# Reading a helical surface: a nanobody against a HEAT repeat protein

The target is a HEAT repeat domain-containing protein from Actinomadura, possibly one domain of a longer chain.

Target sequence: MREHADAYAGELIGEFAAEADDGLRCLLLELIAEARAPEALGVFRDQLESPDESLRFWAVRGLEMLDSREAEQVLERAREDGWIA

Starting nanobody, numbered sequentially along the chain: QVQLAESGGGLVQPGGSLRLSCSASGGNSFIYEMGWYRQAPGKQRELVASISMGFIVRTNYADSVKGRFTISRDNVEKRVYLEMNNLKPEDTAVYYCNAETMSAEYWGQGTQVTVSS

Predicted starting complex, target first:
Amino acid sequence: MREHADAYAGELIGEFAAEADDGLRCLLLELIAEARAPEALGVFRDQLESPDESLRFWAVRGLEMLDSREAEQVLERAREDGWIA
Amino acid sequence: QVQLAESGGGLVQPGGSLRLSCSASGGNSFIYEMGWYRQAPGKQRELVASISMGFIVRTNYADSVKGRFTISRDNVEKRVYLEMNNLKPEDTAVYYCNAETMSAEYWGQGTQVTVSS
Repeated sequence: MREHADAYAGELIGEFAAEADDGLRCLLLELIAEARAPEALGVFRDQLESPDESLRFWAVRGLEMLDSREAEQVLERAREDGWIA
Repeated sequence: QVQLAESGGGLVQPGGSLRLSCSASGGNSFIYEMGWYRQAPGKQRELVASISMGFIVRTNYADSVKGRFTISRDNVEKRVYLEMNNLKPEDTAVYYCNAETMSAEYWGQGTQVTVSS
């Protein structure tokens, strides 16, 4: 259910913010992207500049999966700034 | 740069089986998807099967191979496999391993699969 996914996404976002291990952060960000929760937009935006390629990948995929005007604007800005293709 | 090495091709009779293997090495790029494409002489390269390399497993198959071919992976070894069963003459082609990253798509050298009496 979408409402349950939103609650789940909030907890995942919190766990991501607290997690220091990049491997676990990658797994968490993949799960956050799959939740398609609009509240994750800031998390994805922040990870577009990560030195970790896997985090950048899931940030891009997460923004694409949100499929919102706001997410598309973030992606376009990142392309203009050279962070993504 | 990612380097891909295929193995397992060969000559087999119709109805036979083969198992292709592909390993990825080199570079620090995040590979998010790997798969197999094939190309017969005079034809365009076509997708056979692909598999995601993230935590969540997603697969995709060409209609012509569904039920006969199975793709699988070993994420620790960065290796993918294609189990090909009930092979037919129309499966004859060069099979190429493929890996996708954010910056580039990588291809193996190809391995010949020939299905003939």

No laboratory measurement lies behind what follows: the structures and the effects on binding are all computational predictions.

## 1. Gly54→Leu and Phe55→Leu

Both substitutions fall in CDR2 of the nanobody. In the template, binder Phe55 lies against the target's Leu27, and its backbone hydrogen-bonds to the target's Glu30. Neighboring Gly54 makes only slight contact with Glu30.

The pair is much less likely to bind, by the model, so the template stays unchanged. No reliable placement emerges for either leucine. Leucine is oily but smaller than phenylalanine and has no ring, so it probably covers Leu27 less well; the added bulk at 54 may also contribute.

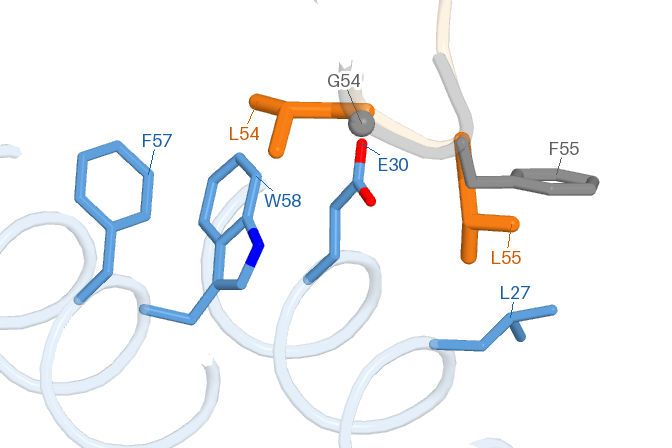
Gly54→Leu and Phe55→Leu near target Leu27, Glu30, Phe57 and Trp58, with old side chains gray, new ones orange and target residues blue, laid onto the template's pose. These views use one predicted model apiece and draw its polar contacts as dashes; a bond that most other predictions lack is treated as absent in the text.

## 2. Ser29→Arg, Phe30→Leu, Phe55→Leu and Ile56→Val

This round spans CDR1 and CDR2. Binder Phe30 sits against the target's Glu53, Ser54 and Phe57, with a backbone hydrogen bond to Glu53, which Ser29 only grazes. Phe55 covers Leu27. Ile56 touches Glu34 and, like Phe55, offers its backbone to Glu30.

The combination is predicted to be strongly deleterious, and none of it is kept. The model cannot settle the new contacts. Two aromatic rings disappear at once, a likely loss of contact area, though the four changes cannot be separated.

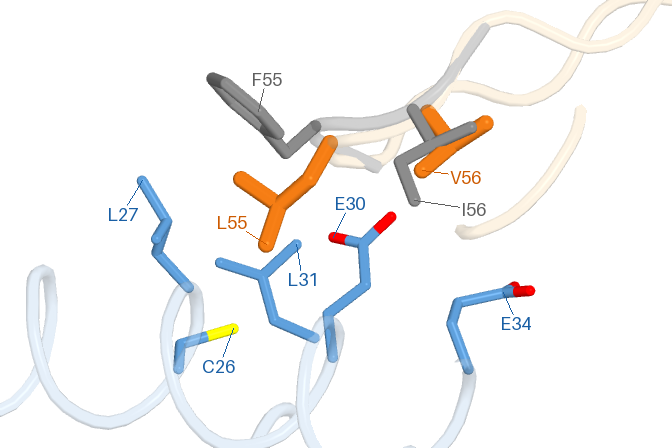
Phe55→Leu and Ile56→Val beside target Leu27, Glu30 and Glu34, laid onto the template's pose.

## 3. Tyr32→Leu and Phe55→Met

Tyr32, in CDR1, rests on the target's Phe57, while Phe55 in CDR2 holds its place over Leu27. Here both aromatic residues give way to flexible, oily ones.

The modelled interaction gets much weaker, and the template stands. Neither new side chain has a dependable position. Methionine is long and greasy, yet it lacks a flat ring; together with the loss of the ring at 32, that may explain the drop.

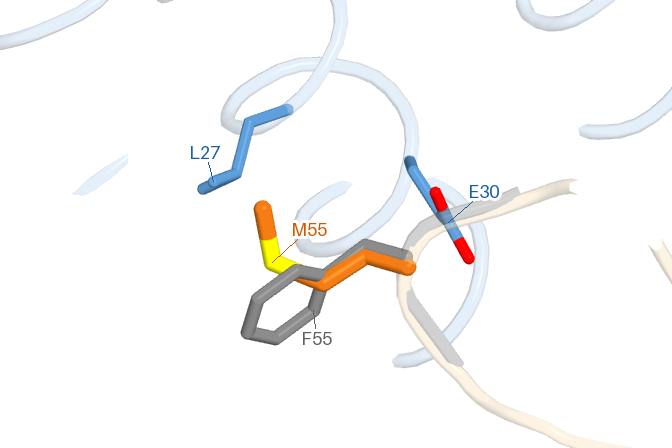
Phe55→Met beside target Leu27 and Glu30, laid onto the template's pose.

## 4. Asn28→Arg, Ser29→Asn, Gly54→Met and Arg58→His

Arg58 in CDR2 forms a salt bridge with the target's Glu34. The other three positions are peripheral: Asn28 and Ser29 skim Glu53, and Gly54 skims Glu30.

This set is predicted to weaken binding, plainly rather than drastically, and is set aside. Its contacts remain unresolved. Histidine is shorter than arginine and often uncharged, so a weaker link to Glu34 is a reasonable suspicion. Methionine's bulk at 54 is another, and the round does not choose between them.

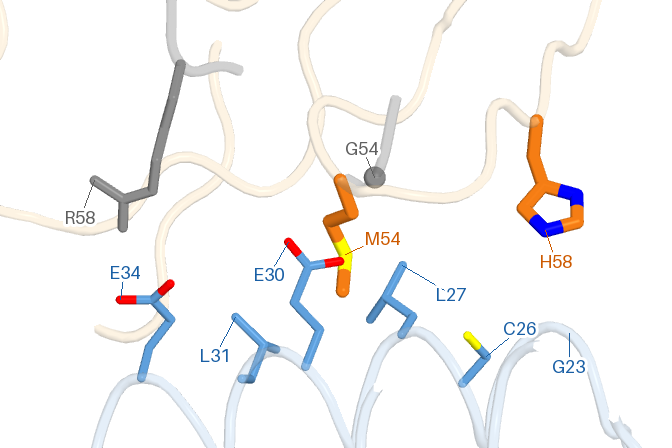
Gly54→Met and Arg58→His near target Leu27, Glu30 and Glu34.

## 5. Phe30→Ile and Phe55→Leu

Two phenylalanines are replaced together. Phe30 covers the target's Glu53, Ser54 and Phe57; Phe55 covers Leu27. Each also has a backbone hydrogen bond, to Glu53 and Glu30 respectively.

The double substitution is predicted to be highly deleterious, leaving the template as it was. No trustworthy contacts can be assigned to the new residues. Both stay hydrophobic, so greasiness alone is apparently not enough; the shared loss is the broad aromatic surface.

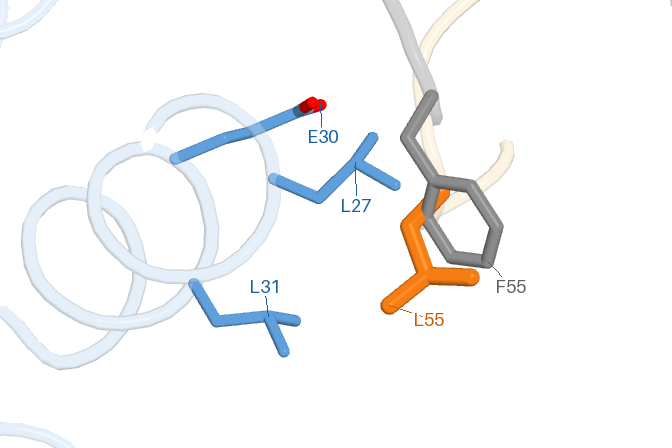
Phe55→Leu near target Leu27, Glu30 and Leu31.

## 6. Asn28→Ser and Ser29→Asp

Both changes lie at the edge of CDR1, where Asn28 and Ser29 make light contact with the target's Glu53.

The variant is less likely to bind, by the model, and the template keeps its asparagine and serine. The new arrangement is uncertain. Aspartate brings a negative charge near the negative Glu53, so repulsion is the likely problem, although the serine at 28 is not tested separately.

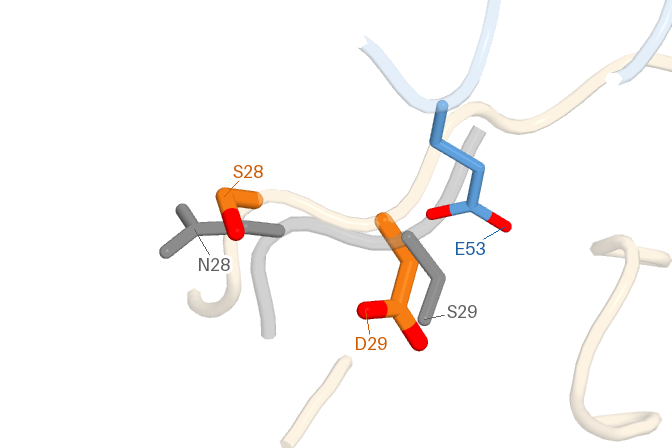
Asn28→Ser and Ser29→Asp near target Glu53.

## 7. Phe55→Asn and Arg58→Lys

In CDR2, Phe55 meets the target's Leu27 and Arg58 pairs with Glu34. One substitution exchanges a ring for a small polar group; the other exchanges one positive side chain for another.

Predicted binding falls sharply, and neither change is carried forward. The model gives no firm contacts for the pair. Lysine preserves the charge, whereas asparagine is a poor match for oily Leu27, making position 55 the more suspect, but not proven, cause.

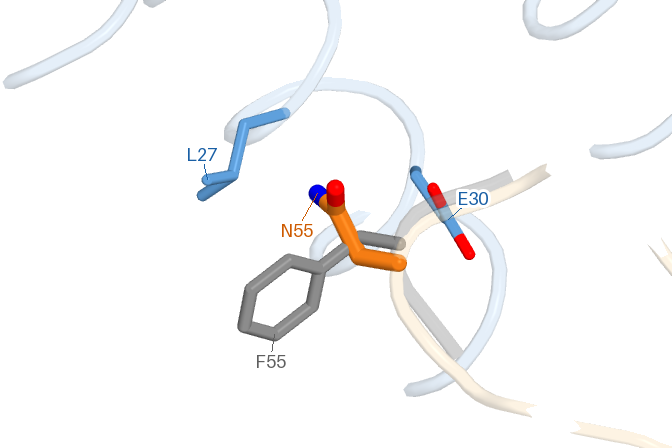
Phe55→Asn beside target Leu27 and Glu30, laid onto the template's pose.

## 8. Phe30→Tyr and Tyr32→His

Two CDR1 aromatics change. Phe30 lies over the target's Glu53, Ser54 and Phe57 and holds Glu53 through its backbone; Tyr32 rests on Phe57.

The pair is predicted to be beneficial, and both substitutions enter the template. Tyr30 keeps the earlier contacts, adds Cys26 and Trp58, and gains a hydrogen bond to Trp58. His32 still touches Phe57. Tyrosine retains the ring and adds a polar hydroxyl, which probably suits this mixed surface; the contribution of His32 remains unknown.

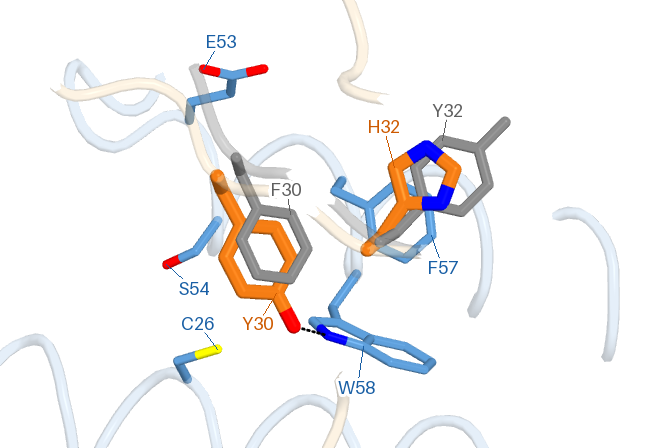
Phe30→Tyr and Tyr32→His near target Cys26, Glu53, Phe57 and Trp58.

## 9. Ser29→Gly, Tyr30→Gly, Phe55→Ile and Ser103→Thr

The new Tyr30 now bridges the target's Cys26, Glu53, Ser54, Phe57 and Trp58. Phe55 covers Leu27 and also Leu31. Ser29 and, in CDR3, Ser103 only brush Glu53.

The modelled interaction becomes far weaker, so all four are dropped. Their positions at the interface cannot be defined. Glycine leaves no side chain at 30, and isoleucine has no ring at 55; losing either surface could be costly, and here both go.

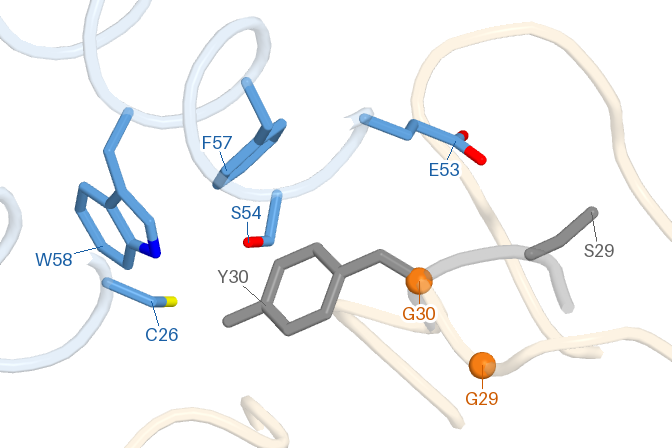
Ser29→Gly and Tyr30→Gly near target Cys26, Glu53, Phe57 and Trp58, laid onto the template's pose.

## 10. Gly54→Thr, Phe55→Tyr, Thr101→Arg and Ser103→Asp

Phe55 lies on the target's Leu27 and Leu31, with its backbone bonded to Glu30, which Gly54 barely meets. In CDR3, Thr101 and Ser103 are marginal neighbors of Glu53.

Together these are predicted to strengthen binding, and all four join the template. Thr54 reaches Trp58, Tyr55 preserves every contact of Phe55, and Arg101 forms a salt bridge with Glu53. Asp103 just grazes Ala85, while unchanged Met102 loses its contact with Glu53. The opposite charges of Arg101 and Glu53 offer a likely reason, but the gain belongs to the group.

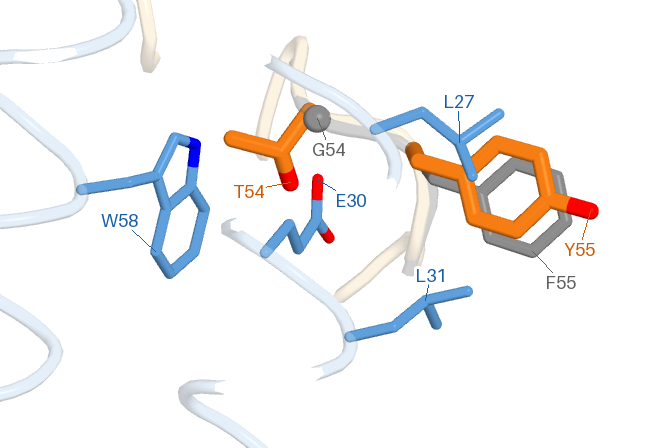
Gly54→Thr and Phe55→Tyr near target Leu27, Glu30, Leu31 and Trp58.

## 11. Tyr30→Ser, Tyr55→Asn, Arg58→Lys and Asp103→Arg

Tyr30 spans the patch from Cys26 to Trp58 on the target, and Tyr55 covers Leu27 and Leu31. Arg58 pairs with Glu34 but also sits near the target's like-charged Arg61. Asp103 is peripheral, near Ala85.

The set is much less likely to bind, by the model, and the template is retained. No convincing interface is recovered. Serine and asparagine are both too small to replace a tyrosine's surface, which probably outweighs anything gained elsewhere.

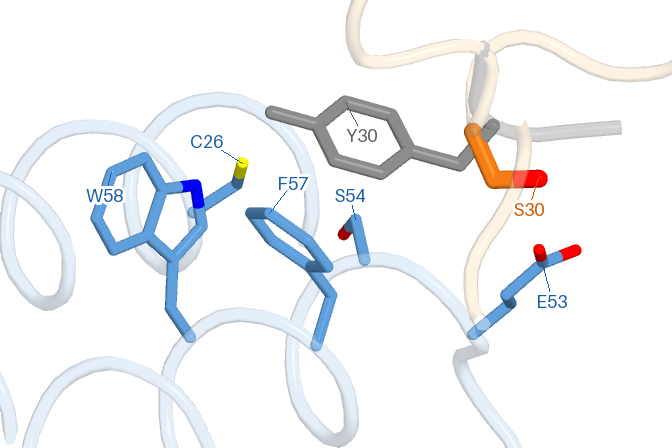
Tyr30→Ser near target Cys26, Glu53, Phe57 and Trp58, laid onto the template's pose.

## 12. Tyr30→Leu and Met102→Val

Besides Tyr30 in CDR1, this round alters Met102 in CDR3, which nestles against the target's Arg56, Phe57 and Val60.

A severe loss of binding is predicted, and neither residue is adopted. The replacements have no well-defined placement. Leucine lacks tyrosine's ring and hydroxyl, and valine is shorter than methionine, so reduced reach at both sites is plausible.

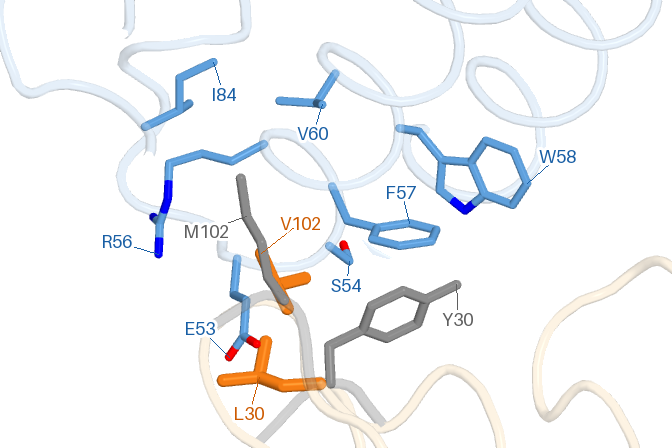
Tyr30→Leu and Met102→Val near target Glu53, Arg56, Phe57, Trp58 and Val60, laid onto the template's pose.

## 13. His32→Leu and Tyr55→His

His32 rests on the target's Phe57; Tyr55 covers Leu27 and Leu31 and bonds to Glu30 through its backbone.

The exchange is predicted to be strongly deleterious, and the template does not move. Neither residue's new contacts can be read with confidence. Histidine is aromatic but smaller and more polar than tyrosine, perhaps too little cover for two leucines; leucine at 32 is a second possible cause.

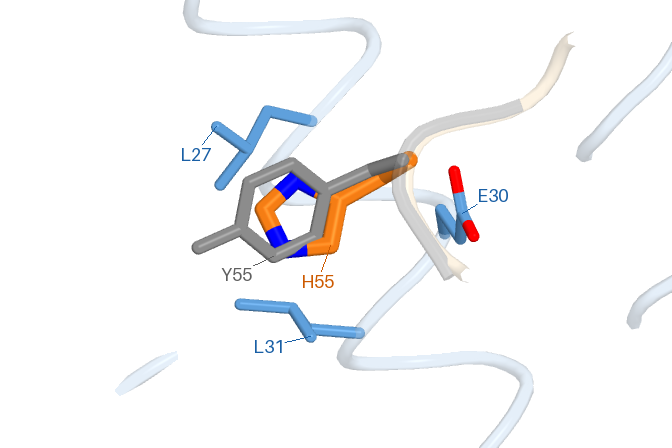
Tyr55→His near target Leu27, Glu30 and Leu31, laid onto the template's pose.

## 14. His32→Tyr and Tyr55→Ile

The first substitution restores the original tyrosine against the target's Phe57. The second removes the ring over Leu27 and Leu31.

Binding is predicted to weaken, a plain loss but not an extreme one, and both changes are declined. This time the contacts are visible: Tyr32 touches Phe57 just as His32 does, while Ile55 keeps Leu27 and the backbone bond to Glu30, touches Glu30 more closely, and loses Leu31. Isoleucine's smaller surface is the likelier explanation.

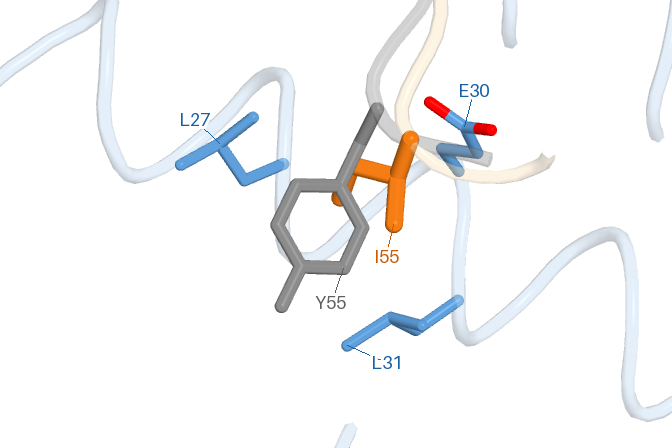
Tyr55→Ile near target Leu27, Glu30 and Leu31.

## 15. Ser29→Thr, Tyr30→Met, Tyr55→Arg and Ile56→Ser

Four neighbors across CDR1 and CDR2 change. Tyr30 and Tyr55 cover their two target patches, Ser29 skims Glu53, and Ile56 lies against Glu30 and Glu34 with a backbone bond to Glu30.

The modelled interaction weakens greatly; the template is untouched. The resulting contacts are indeterminate. Arginine might seem attractive near Glu30, but it gives up the ring over Leu27 and Leu31, and methionine gives up the one at 30. Those losses are the probable common thread.

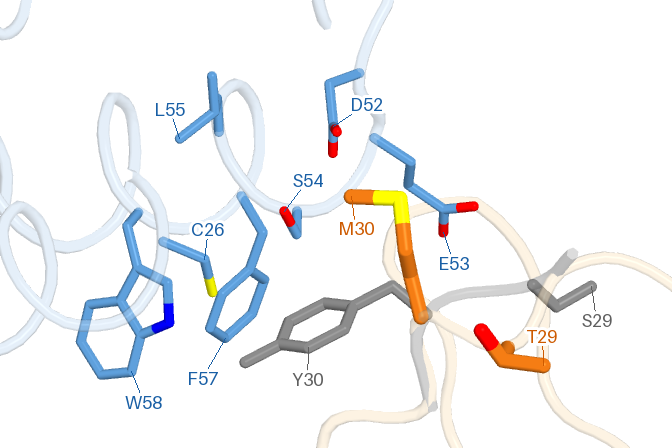
Ser29→Thr and Tyr30→Met near target Cys26, Glu53, Phe57 and Trp58, laid onto the template's pose.

## 16. Ile56→Leu and Arg101→Ala

Ile56 touches the target's Glu30 and Glu34, and Arg101 holds Glu53 in a salt bridge.

The pair is predicted to be heavily deleterious, so isoleucine and arginine remain. Leu56 keeps its backbone bond to Glu30 and its contact with Glu34, but no longer lies against Glu30. Ala101 has no steady partner. Ser29 gains a hydrogen bond to Glu53 and Met102 touches it, yet Tyr30 loses Cys26 and Trp58. Removing the positive charge opposite Glu53 is a likely contributor, not an isolated one.

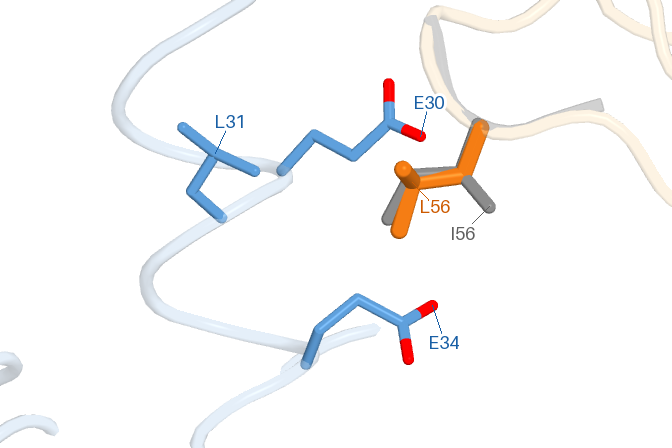
Ile56→Leu near target Glu30, Leu31 and Glu34.

## 17. Tyr30→Ser and Thr54→Ile

Tyr30 and Thr54 both meet the target's Trp58, Tyr30 as part of a much wider contact.

Binding becomes much less likely, by the model, and the template keeps both residues. The new side chains cannot be placed securely. Isoleucine could still offer Trp58 an oily surface, but serine is far smaller than tyrosine, so the loss at 30 is the stronger suspect.

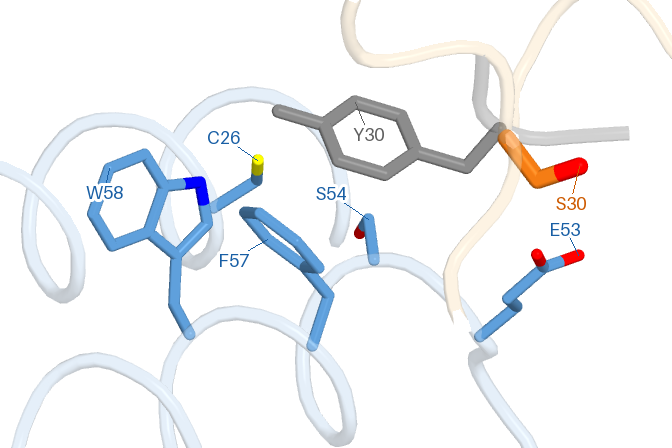
Tyr30→Ser near target Cys26, Glu53, Phe57 and Trp58, laid onto the template's pose.

## 18. Tyr30→Ala and Tyr55→Phe

Tyr30 again faces Cys26, Glu53, Ser54, Phe57 and Trp58 on the target. At 55, the substitution brings back the starting phenylalanine.

The outcome is predicted to be strongly deleterious, and neither change is accepted. Details of the altered interface stay unclear. Phenylalanine made the same contacts at 55 in an earlier template, so the stripped-down alanine at 30 is the more probable cause.

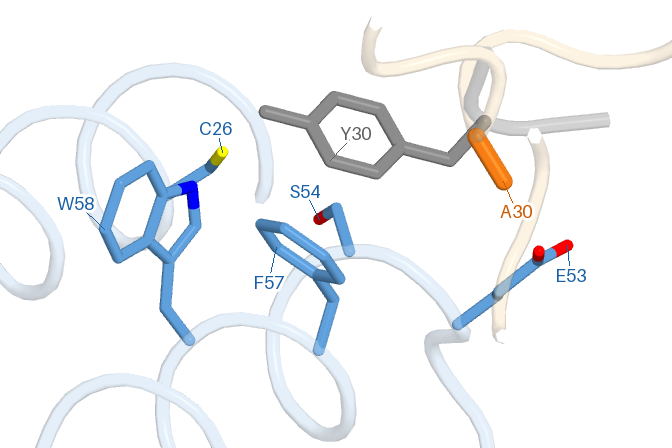
Tyr30→Ala near target Cys26, Glu53, Phe57 and Trp58, laid onto the template's pose.

## 19. Ser29→Gly and Met102→Gln

Ser29 barely meets the target's Glu53, whereas Met102 lies against Arg56, Phe57 and Val60.

The two are predicted to weaken binding severely, and the template remains. Gly29 is as marginal as the serine was. Gln102 keeps Phe57 but loses Arg56 and Val60, perhaps because a polar side chain suits this partly oily pocket less well than methionine.

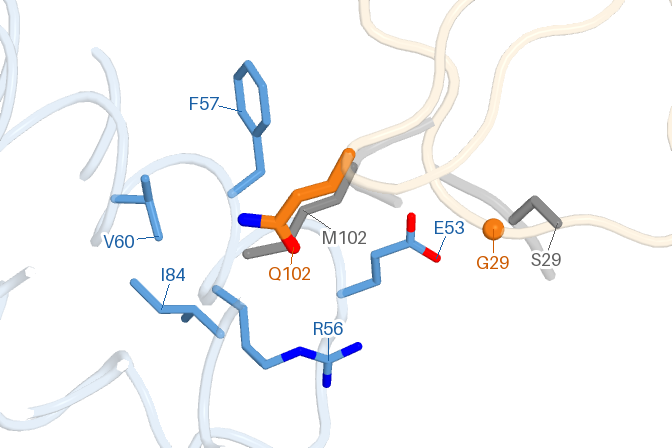
Ser29→Gly and Met102→Gln near target Glu53, Arg56, Phe57 and Val60.

## The best design and what the target wants

The best design is the template formed in round 10, carrying Tyr30, His32, Thr54, Tyr55, Arg101 and Asp103. It is predicted to bind far better than the start, with moderate confidence in its modelled interface.

Final sequence: QVQLAESGGGLVQPGGSLRLSCSASGGNSYIHEMGWYRQAPGKQRELVASISMTYIVRTNYADSVKGRFTISRDNVEKRVYLEMNNLKPEDTAVYYCNAERMDAEYWGQGTQVTVSS

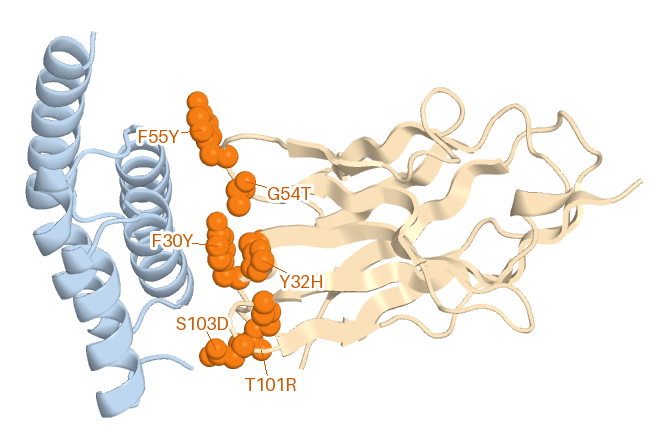
The whole complex, with the target pale blue, the nanobody pale orange and the side chains that differ from the start shown as orange spheres.

The predictions favor a large aromatic residue at binder position 30, facing the target's Cys26, Glu53, Ser54, Phe57 and Trp58. Tyrosine looks best; every small or non-aromatic replacement appears in a losing combination. Position 55 likewise favors phenylalanine or tyrosine over Leu27 and Leu31, while aliphatic, small polar, histidine and arginine replacements all accompany losses.

Charge matters around these rings. Arginine at 58 suits Glu34, and arginine at 101 suits Glu53; their replacements fare poorly, though never alone. Negative charge at 29 is best avoided near Glu53. Methionine at 102 seems to fit beside Arg56, Phe57 and Val60 better than valine or glutamine, and isoleucine at 56 is the safe choice beside Glu30 and Glu34. Position 32 accepts tyrosine or histidine against Phe57, with leucine doubtful. At 54, threonine belongs to a winning group, whereas larger aliphatic side chains do not. Because nearly all these lessons come from combined substitutions, they are best treated as strong hints about the surface rather than settled rules.